Client: A helix of archaeal Ribonuclease HII carries a lysine that my minibinder surrounds with a tryptophan, a glutamate and a loop.

The target sequence is: MHEEVQCGIDEAGRGPVIGPMVISIVCCKEEYLREIGVKDSKMLSRKRREYLFDKITKNCAYSYVVVSPETLNKDMASESLNKIEENYILELLSKAEGIVYIDCFDVIEERAEKYIREKSGKEVVCKHKADSIYPAVSAASIVSKVIRDREIDKIAEKYGFFGSGYPSDPRTIDFLRKAMQQGLDLRSVARIHWETYKKIKEDVESGQKKLF

The starting binder is: MRVELREDSDGRLNAQLVVREEGKGHTIDWYANFSDLKDKDKLRENLRLVRSYNPVFPEASEELERIIDR

Co-folded model of the target and the binder:
Amino acid sequence: MHEEVQCGIDEAGRGPVIGPMVISIVCCKEEYLREIGVKDSKMLSRKRREYLFDKITKNCAYSYVVVSPETLNKDMASESLNKIEENYILELLSKAEGIVYIDCFDVIEERAEKYIREKSGKEVVCKHKADSIYPAVSAASIVSKVIRDREIDKIAEKYGFFGSGYPSDPRTIDFLRKAMQQGLDLRSVARIHWETYKKIKEDVESGQKKLF
Amino acid sequence: MRVELREDSDGRLNAQLVVREEGKGHTIDWYANFSDLKDKDKLRENLRLVRSYNPVFPEASEELERIIDR
Repeated sequence: MHEEVQCGIDEAGRGPVIGPMVISIVCCKEEYLREIGVKDSKMLSRKRREYLFDKITKNCAYSYVVVSPETLNKDMASESLNKIEENYILELLSKAEGIVYIDCFDVIEERAEKYIREKSGKEVVCKHKADSIYPAVSAASIVSKVIRDREIDKIAEKYGFFGSGYPSDPRTIDFLRKAMQQGLDLRSVARIHWETYKKIKEDVESGQKKLF
Repeated sequence: MRVELREDSDGRLNAQLVVREEGKGHTIDWYANFSDLKDKDKLRENLRLVRSYNPVFPEASEELERIIDR
């Protein structure tokens, strides 16, 4: 019996104000991915994600890109986040020969799908919540999340605890406020074009002007 | 290209191949895994599958086959 290979792409960390975005491709026997349970997990514990990451990275073909905050800060001066993510996806697609399923980051699925097909010449399907539909996309999601978690841990070793890095996390907001009050240069770890970053910086600068 | 061999807890010999490529302002590492290298039928099937996804490693396939034949 000829086992069918499925390829999937997903990212982690598109929305955070701290840390990188990670984009991964996973190509693997679909039967194997279902066997280890990547699709059946709606809410994965960190322990479960690490277990699946180990299985995926030892049994599948895969690749990933870590897009640093410094890179995002530089590139978003002239490009949208959608365009930046699309360009990395084009690089990850370069070795694919079959259909690749992509968790759609664009509000409009057909816009992303058409652009990527035109630029890559590859057969792609972009769907919202594709990680719930295609096991290979769920596997790519797991790889991206674990890699990002490890990059976040490296940042925390250097700068101290800052929560999840998401704007909705009050621990992240508290970290950014305190670091800015202390005059720390955050450009290598925080996304300076995010509205959250700009608002905290404005508030800190206004409060410091009142003291002086 | 890097080839890493690992024996798992069941005594199976497995390989991971890593090819590093230069992108624009970054590098990309490409990983392919081959399980149970002493089982030649399984290895050949894995090589067929990798070739169908991306035949990136024809030279690595030959090198892996040489390793197995030792």

Consultant: That is target Lys95. Nearby, the binder's third strand pairs with the target strand bearing Tyr62 and Ser63. Every structure and binding effect here is a computed prediction, not a measurement.

Client: The first trial is A32G, at a third-strand alanine that grazes target Cys60 and Ala61. Should I expect it to leave binding intact, or change it?

Consultant: Change it, much for the worse, in the prediction. No reliable pose emerges, perhaps because glycine loosens the pairing strand.

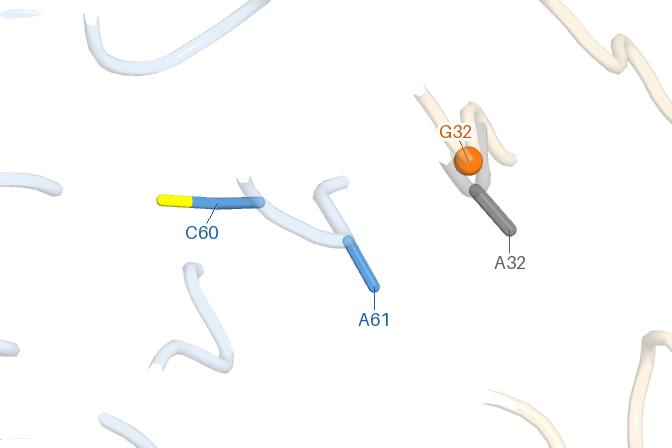
A32G beside target Cys60 and Ala61, with the old side chain gray, the new orange and target residues blue. Here and below, any dashes link polar atoms that lie close in one sampled model; the text counts only contacts that most of the models share.

Client: Binder Trp30 lies against target Ser63, Leu92 and Lys95. Binder Asn33 hydrogen-bonds to the backbone of target Thr57 and Cys60, and touches Lys58 and Asn59. Identify the impact of W30L/N33G.

Consultant: Predicted binding strength decreases sharply, with no dependable pose. Losing the broad indole ring is a plausible cause, but neither substitution is isolated.

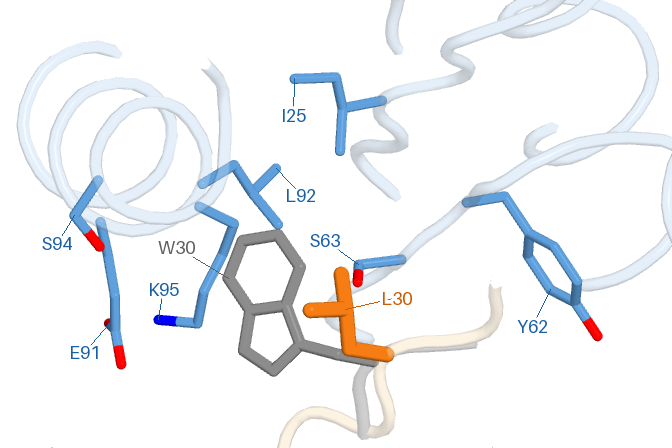
W30L among target Ile25, Ser63, Leu92 and Lys95.

Client: Binder Tyr31 rests against target Tyr62, and their backbones pair. Does Y31V retain less affinity than the parent sequence, our best so far?

Consultant: Yes, it is predicted to retain far less, and its placement is uncertain. Valine suits strands, so the missing aromatic surface probably matters.

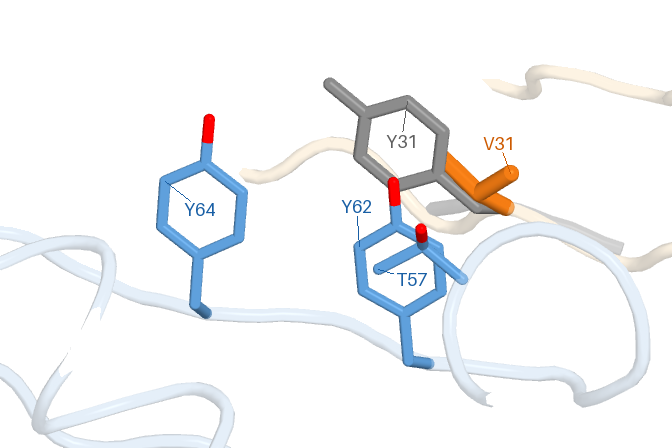
Y31V near target Thr57, Tyr62 and Tyr64.

Client: Ser52, in a binder loop, only brushes target Glu97. Tag S52P as better, worse or tie.

Consultant: Better, by prediction, so it enters the parent sequence. Proline sits against Glu97 and gains a backbone hydrogen bond with it, although binder Asn54 stops resting on target Lys95. The ring may hold the loop in a useful shape.

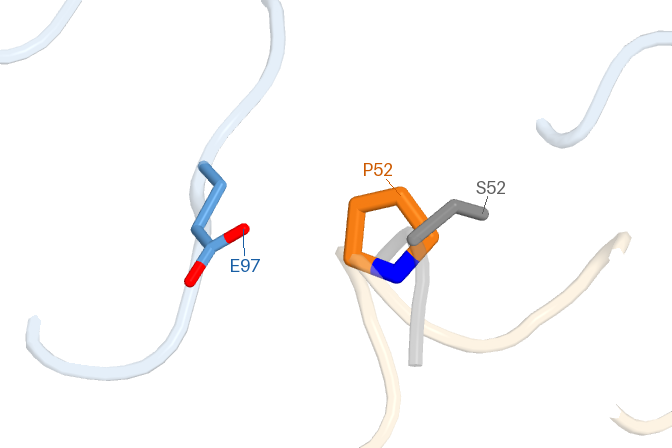
S52P beside target Glu97.

Client: Binder His26, in another loop, leans on target Tyr88 and hydrogen-bonds to Glu91. I need a binder at least as good as the parent sequence. Does H26K clear that bar?

Consultant: No, it is predicted to fall far short. Lysine still reaches Tyr88 but loses the Glu91 bond, suggesting that histidine's geometry matters more than an opposite charge.

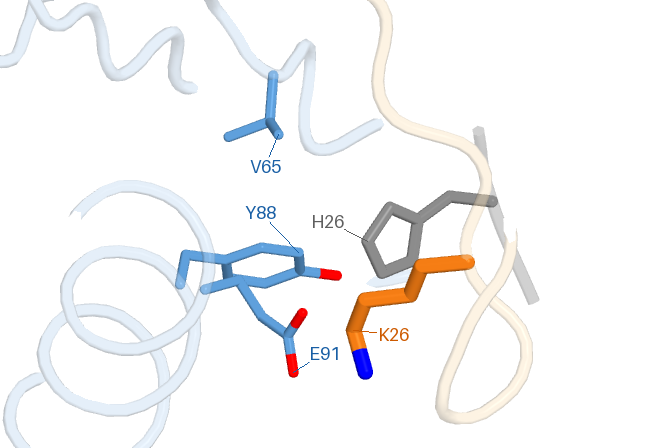
H26K near target Val65, Tyr88 and Glu91.

Client: N33D/Y53F alters binder Asn33, bonded to the target backbone, and loop residue Tyr53, which covers target Val5, Cys7, Cys27 and Gly98. Should I expect binding to stay intact?

Consultant: Expect a large change for the worse, without a trustworthy pose. Aspartate cannot donate asparagine's hydrogen bonds, which may explain it, though the lost tyrosine hydroxyl could contribute.

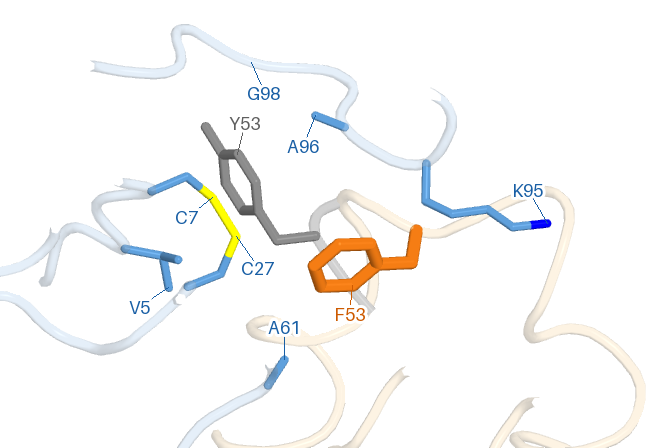
Y53F, laid onto the earlier design's pose, near target Val5, Cys7 and Cys27.

Client: Gln16, on the binder's second strand, bonds to the backbone of target Thr57, while binder Pro52 meets target Glu97. What is the impact of Q16R/P52Q?

Consultant: Modelled binding strength drops steeply, and no clear pose forms. The loop may slacken, or arginine may be repelled by target Lys58; this trial cannot separate the two.

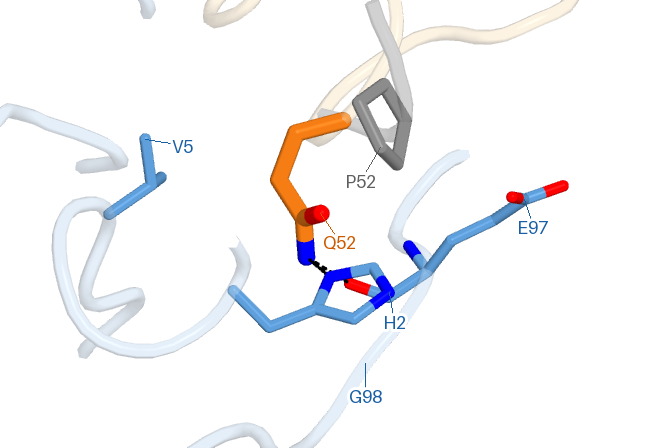
P52Q near target Val5, Glu97 and Gly98.

Client: Y53L replaces the binder ring covering target Val5, Cys7, Cys27 and Gly98. Does it retain less affinity?

Consultant: No, predicted affinity is about the same, and the parent sequence stays. Leucine meets target Cys27, Ala61 and Ala96, while binder Leu49 and Pro52 take up target Val5. A smaller hydrophobic residue apparently suffices.

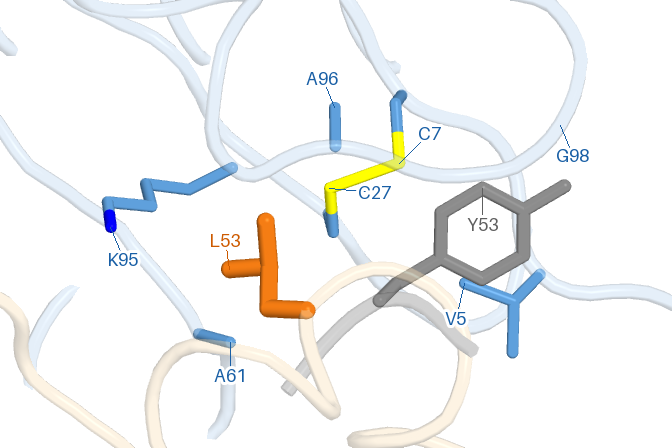
Y53L among target Cys27, Ala61 and Ala96.

Client: The backbone of binder Asp29 bonds to target Ser63, and binder Asn33 bonds to target Thr57 and Cys60. Is D29G/N33Y better, worse or a tie?

Consultant: Far worse in the prediction, with no settled pose. A floppier strand or a crowded position 33 could be responsible.

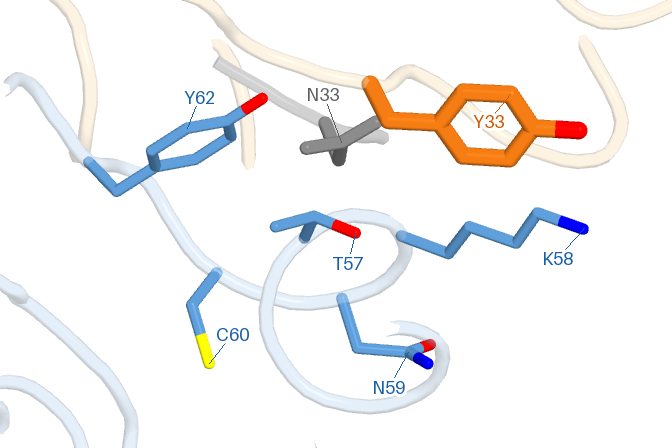
N33Y near target Thr57, Lys58 and Cys60.

Client: R48A/Y53L changes Arg48, on the binder's first helix and without a lasting target contact, plus Tyr53 over target Cys27 and its neighbours. Does it at least match the parent sequence?

Consultant: Yes, it is predicted to surpass it, and both substitutions carry forward. Leu53 again meets target Cys27, Ala61 and Ala96, Ala48 grazes target Val5, and binder Glu45 gains a salt bridge to target Lys29. Since Y53L alone ties, R48A seems to make the difference, possibly by freeing Glu45.

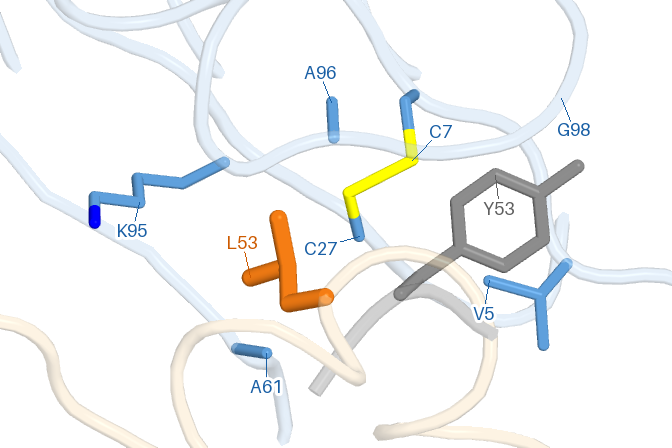
Y53L near target Val5, Cys27, Ala61 and Ala96.

Client: Now N33Y alone replaces the binder amide bonded to target Thr57 and Cys60. Should I expect binding to change?

Consultant: Yes, expect it to be much worse. Tyrosine keeps only the contact with target Lys58, and binder Gln16 loses its bond to Thr57. The ring is probably too bulky this near the target backbone.

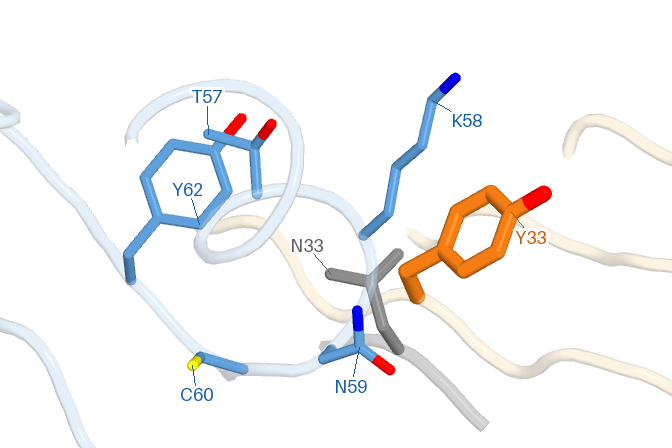
N33Y beside target Thr57, Lys58, Asn59 and Cys60.

Client: Binder Asp29 bonds to target Ser63, and Arg51, on the binder's first helix, skims target Glu97. Identify the impact of D29M/R51L.

Consultant: Computed binding strength decreases greatly. Both contacts persist, though binder Gln16 releases target Thr57. The contacts do not explain so large a loss.

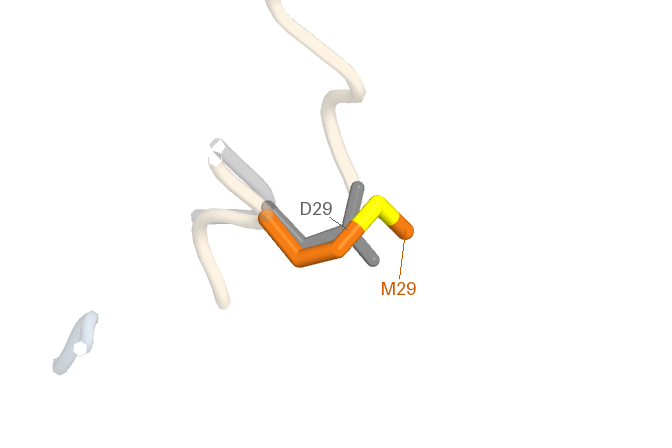
D29M, with no target residue close enough to draw.

Client: Binder Glu45 pairs with target Lys29, and binder Pro52 now touches target Val5 and Cys7 while bonding to Glu97. Does E45S/P52K retain less affinity?

Consultant: Yes, far less is predicted. Lysine still touches Val5 and Cys7 and bonds to the Val5 backbone, but the Glu97 bond and the Lys29 salt bridge vanish. Either loss might matter.

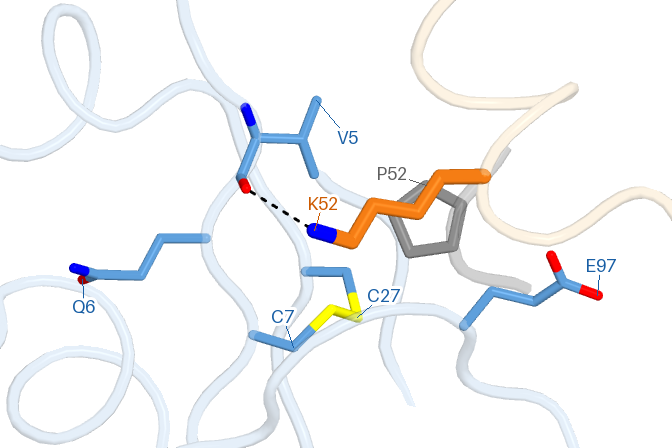
P52K near target Val5, Cys7 and Glu97.

Client: Q16H/D29Q changes the binder residues bonded to target Thr57 and Ser63, respectively. Tag it better, worse or tie.

Consultant: Worse, by a wide predicted margin. Gln29 keeps the backbone bond while His16 finds no steady partner, which casts suspicion on Q16H without isolating it.

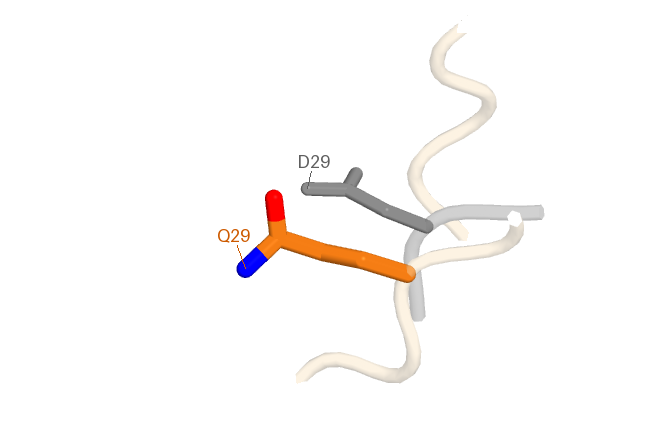
D29Q, with no target residue within drawing range.

Client: N33G/L49V removes the binder amide bonded to target Thr57 and Cys60, and shortens a first-helix leucine lying on target Cys28 and Cys60. Does it clear the bar set by the parent sequence?

Consultant: Yes, the prediction puts it above, and both substitutions are kept. Gly33 pairs backbone to backbone with Cys60, and Val49 retains both cysteine contacts. Binder Asp8 gains a salt bridge to target Lys58, binder Gln16 bonds to target Tyr62, and binder Ala32 settles on target Ala61. Smaller residues may allow a closer approach, though neither earns sole credit.

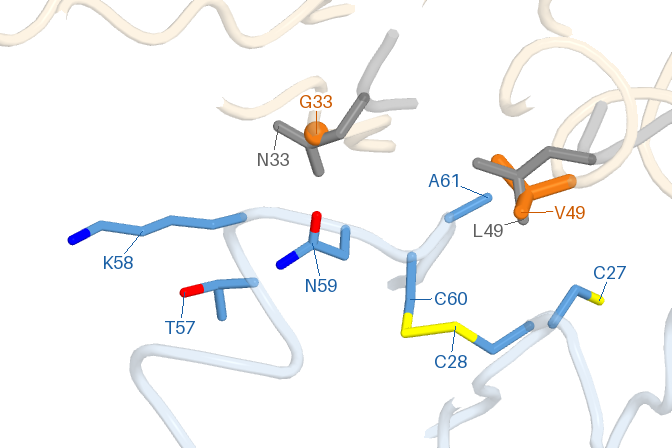
N33G/L49V near target Cys28, Lys58, Cys60 and Ala61.

Client: D29Q/S61V changes binder Asp29, bonded to target Ser63, and Ser61, on the binder's second helix with no steady target contact. Should I expect binding to stay intact?

Consultant: Expect it to stay about intact; the parent sequence is unchanged. The Ser63 bond survives and Val61 makes no lasting contact. The bonds from binder Asp8 to target Lys58 and binder Gln16 to target Thr57 lapse, so neither seems essential. Tolerance of D29Q here again points to Q16H in the earlier pair.

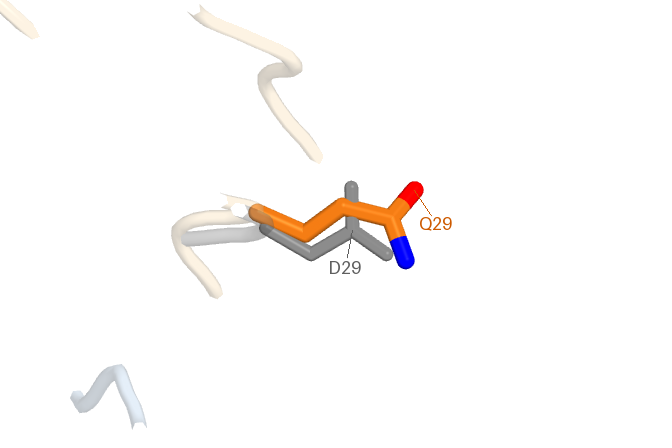
D29Q, with no target residue near enough to appear.

Client: Binder Pro52 nestles against target Val5, Cys7 and Cys27 and bonds to Glu97. Identify the impact of P52H.

Consultant: Predicted binding strength decreases sharply. Histidine keeps only Val5, suggesting that proline's compact, rigid ring supports both the fit and the backbone bond.

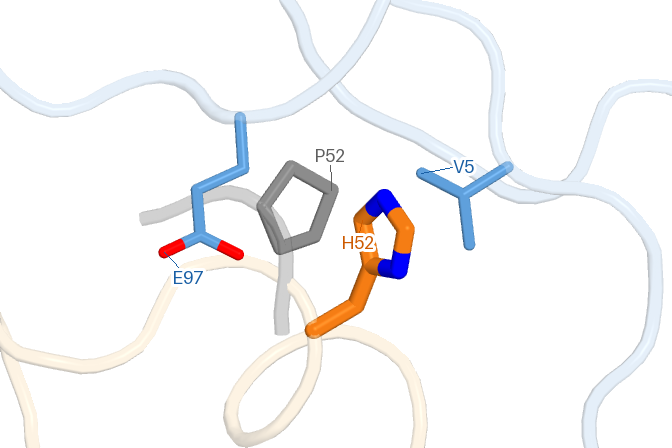
P52H near target Val5 and Glu97, with the old binder laid onto the new pose.

Client: On the binder's first helix, Asn46 bonds to the backbone of target Asn59, and Val49 touches target Cys28 and Cys60. Does N46Q/V49L retain less affinity?

Consultant: Yes, much less, as modelled. Leucine keeps both cysteine contacts, but glutamine loses the hydrogen bond, and binder Asp8, Lys24 and Glu45 also lose polar contacts. The longer side chains may push the helix outward, though their shares are unknown.

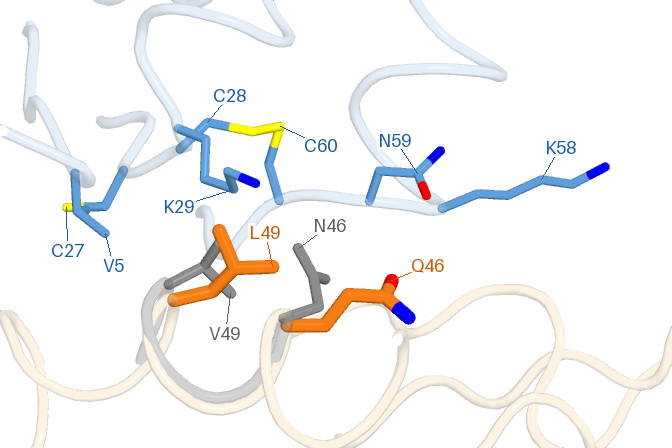
N46Q/V49L near target Cys28, Asn59 and Cys60.

Client: Which design is best overall?

Consultant: N33G/R48A/L49V/S52P/Y53L, which is predicted to bind far better than the start, with a confidently modelled interface.

Its sequence is: MRVELREDSDGRLNAQLVVREEGKGHTIDWYAGFSDLKDKDKLRENLAVVRPLNPVFPEASEELERIIDR

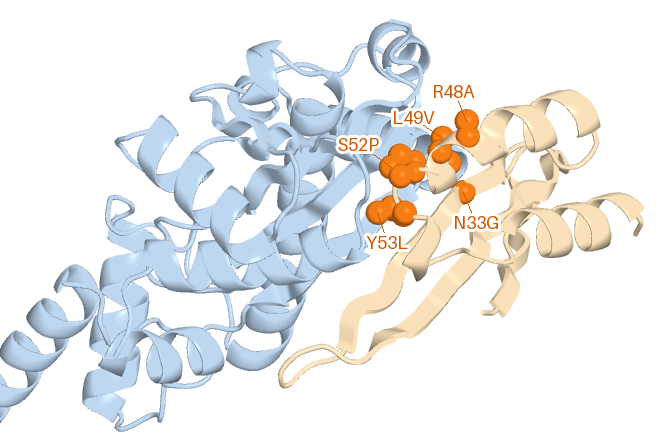
The final complex, with the target pale blue, the binder pale orange and side chains that differ from the start as orange spheres.

Client: What does this target want from a binder?

Consultant: The predictions favor a strand hydrogen-bonded along target Lys58 to Ser63. On that binder strand, they favor Trp30 against target Leu92 and Lys95, aromatic Tyr31 against target Tyr62, and small Ala32, followed by Gly33 in combination with Val49 on the helix. Position 29 bonds through its backbone and can accept glutamine.

Around the strand, they favor binder His26 between target Tyr88 and Glu91, and rigid Pro52 with hydrophobic Leu53 around target Cys27, accompanied by Ala48. The binder amides Gln16 and Asn46 look worth keeping, though that evidence comes from paired substitutions. In the binder, the predictions argue against glycine at 32, valine at 31, lysine at 26, a bulky ring at 33 and large replacements for Pro52.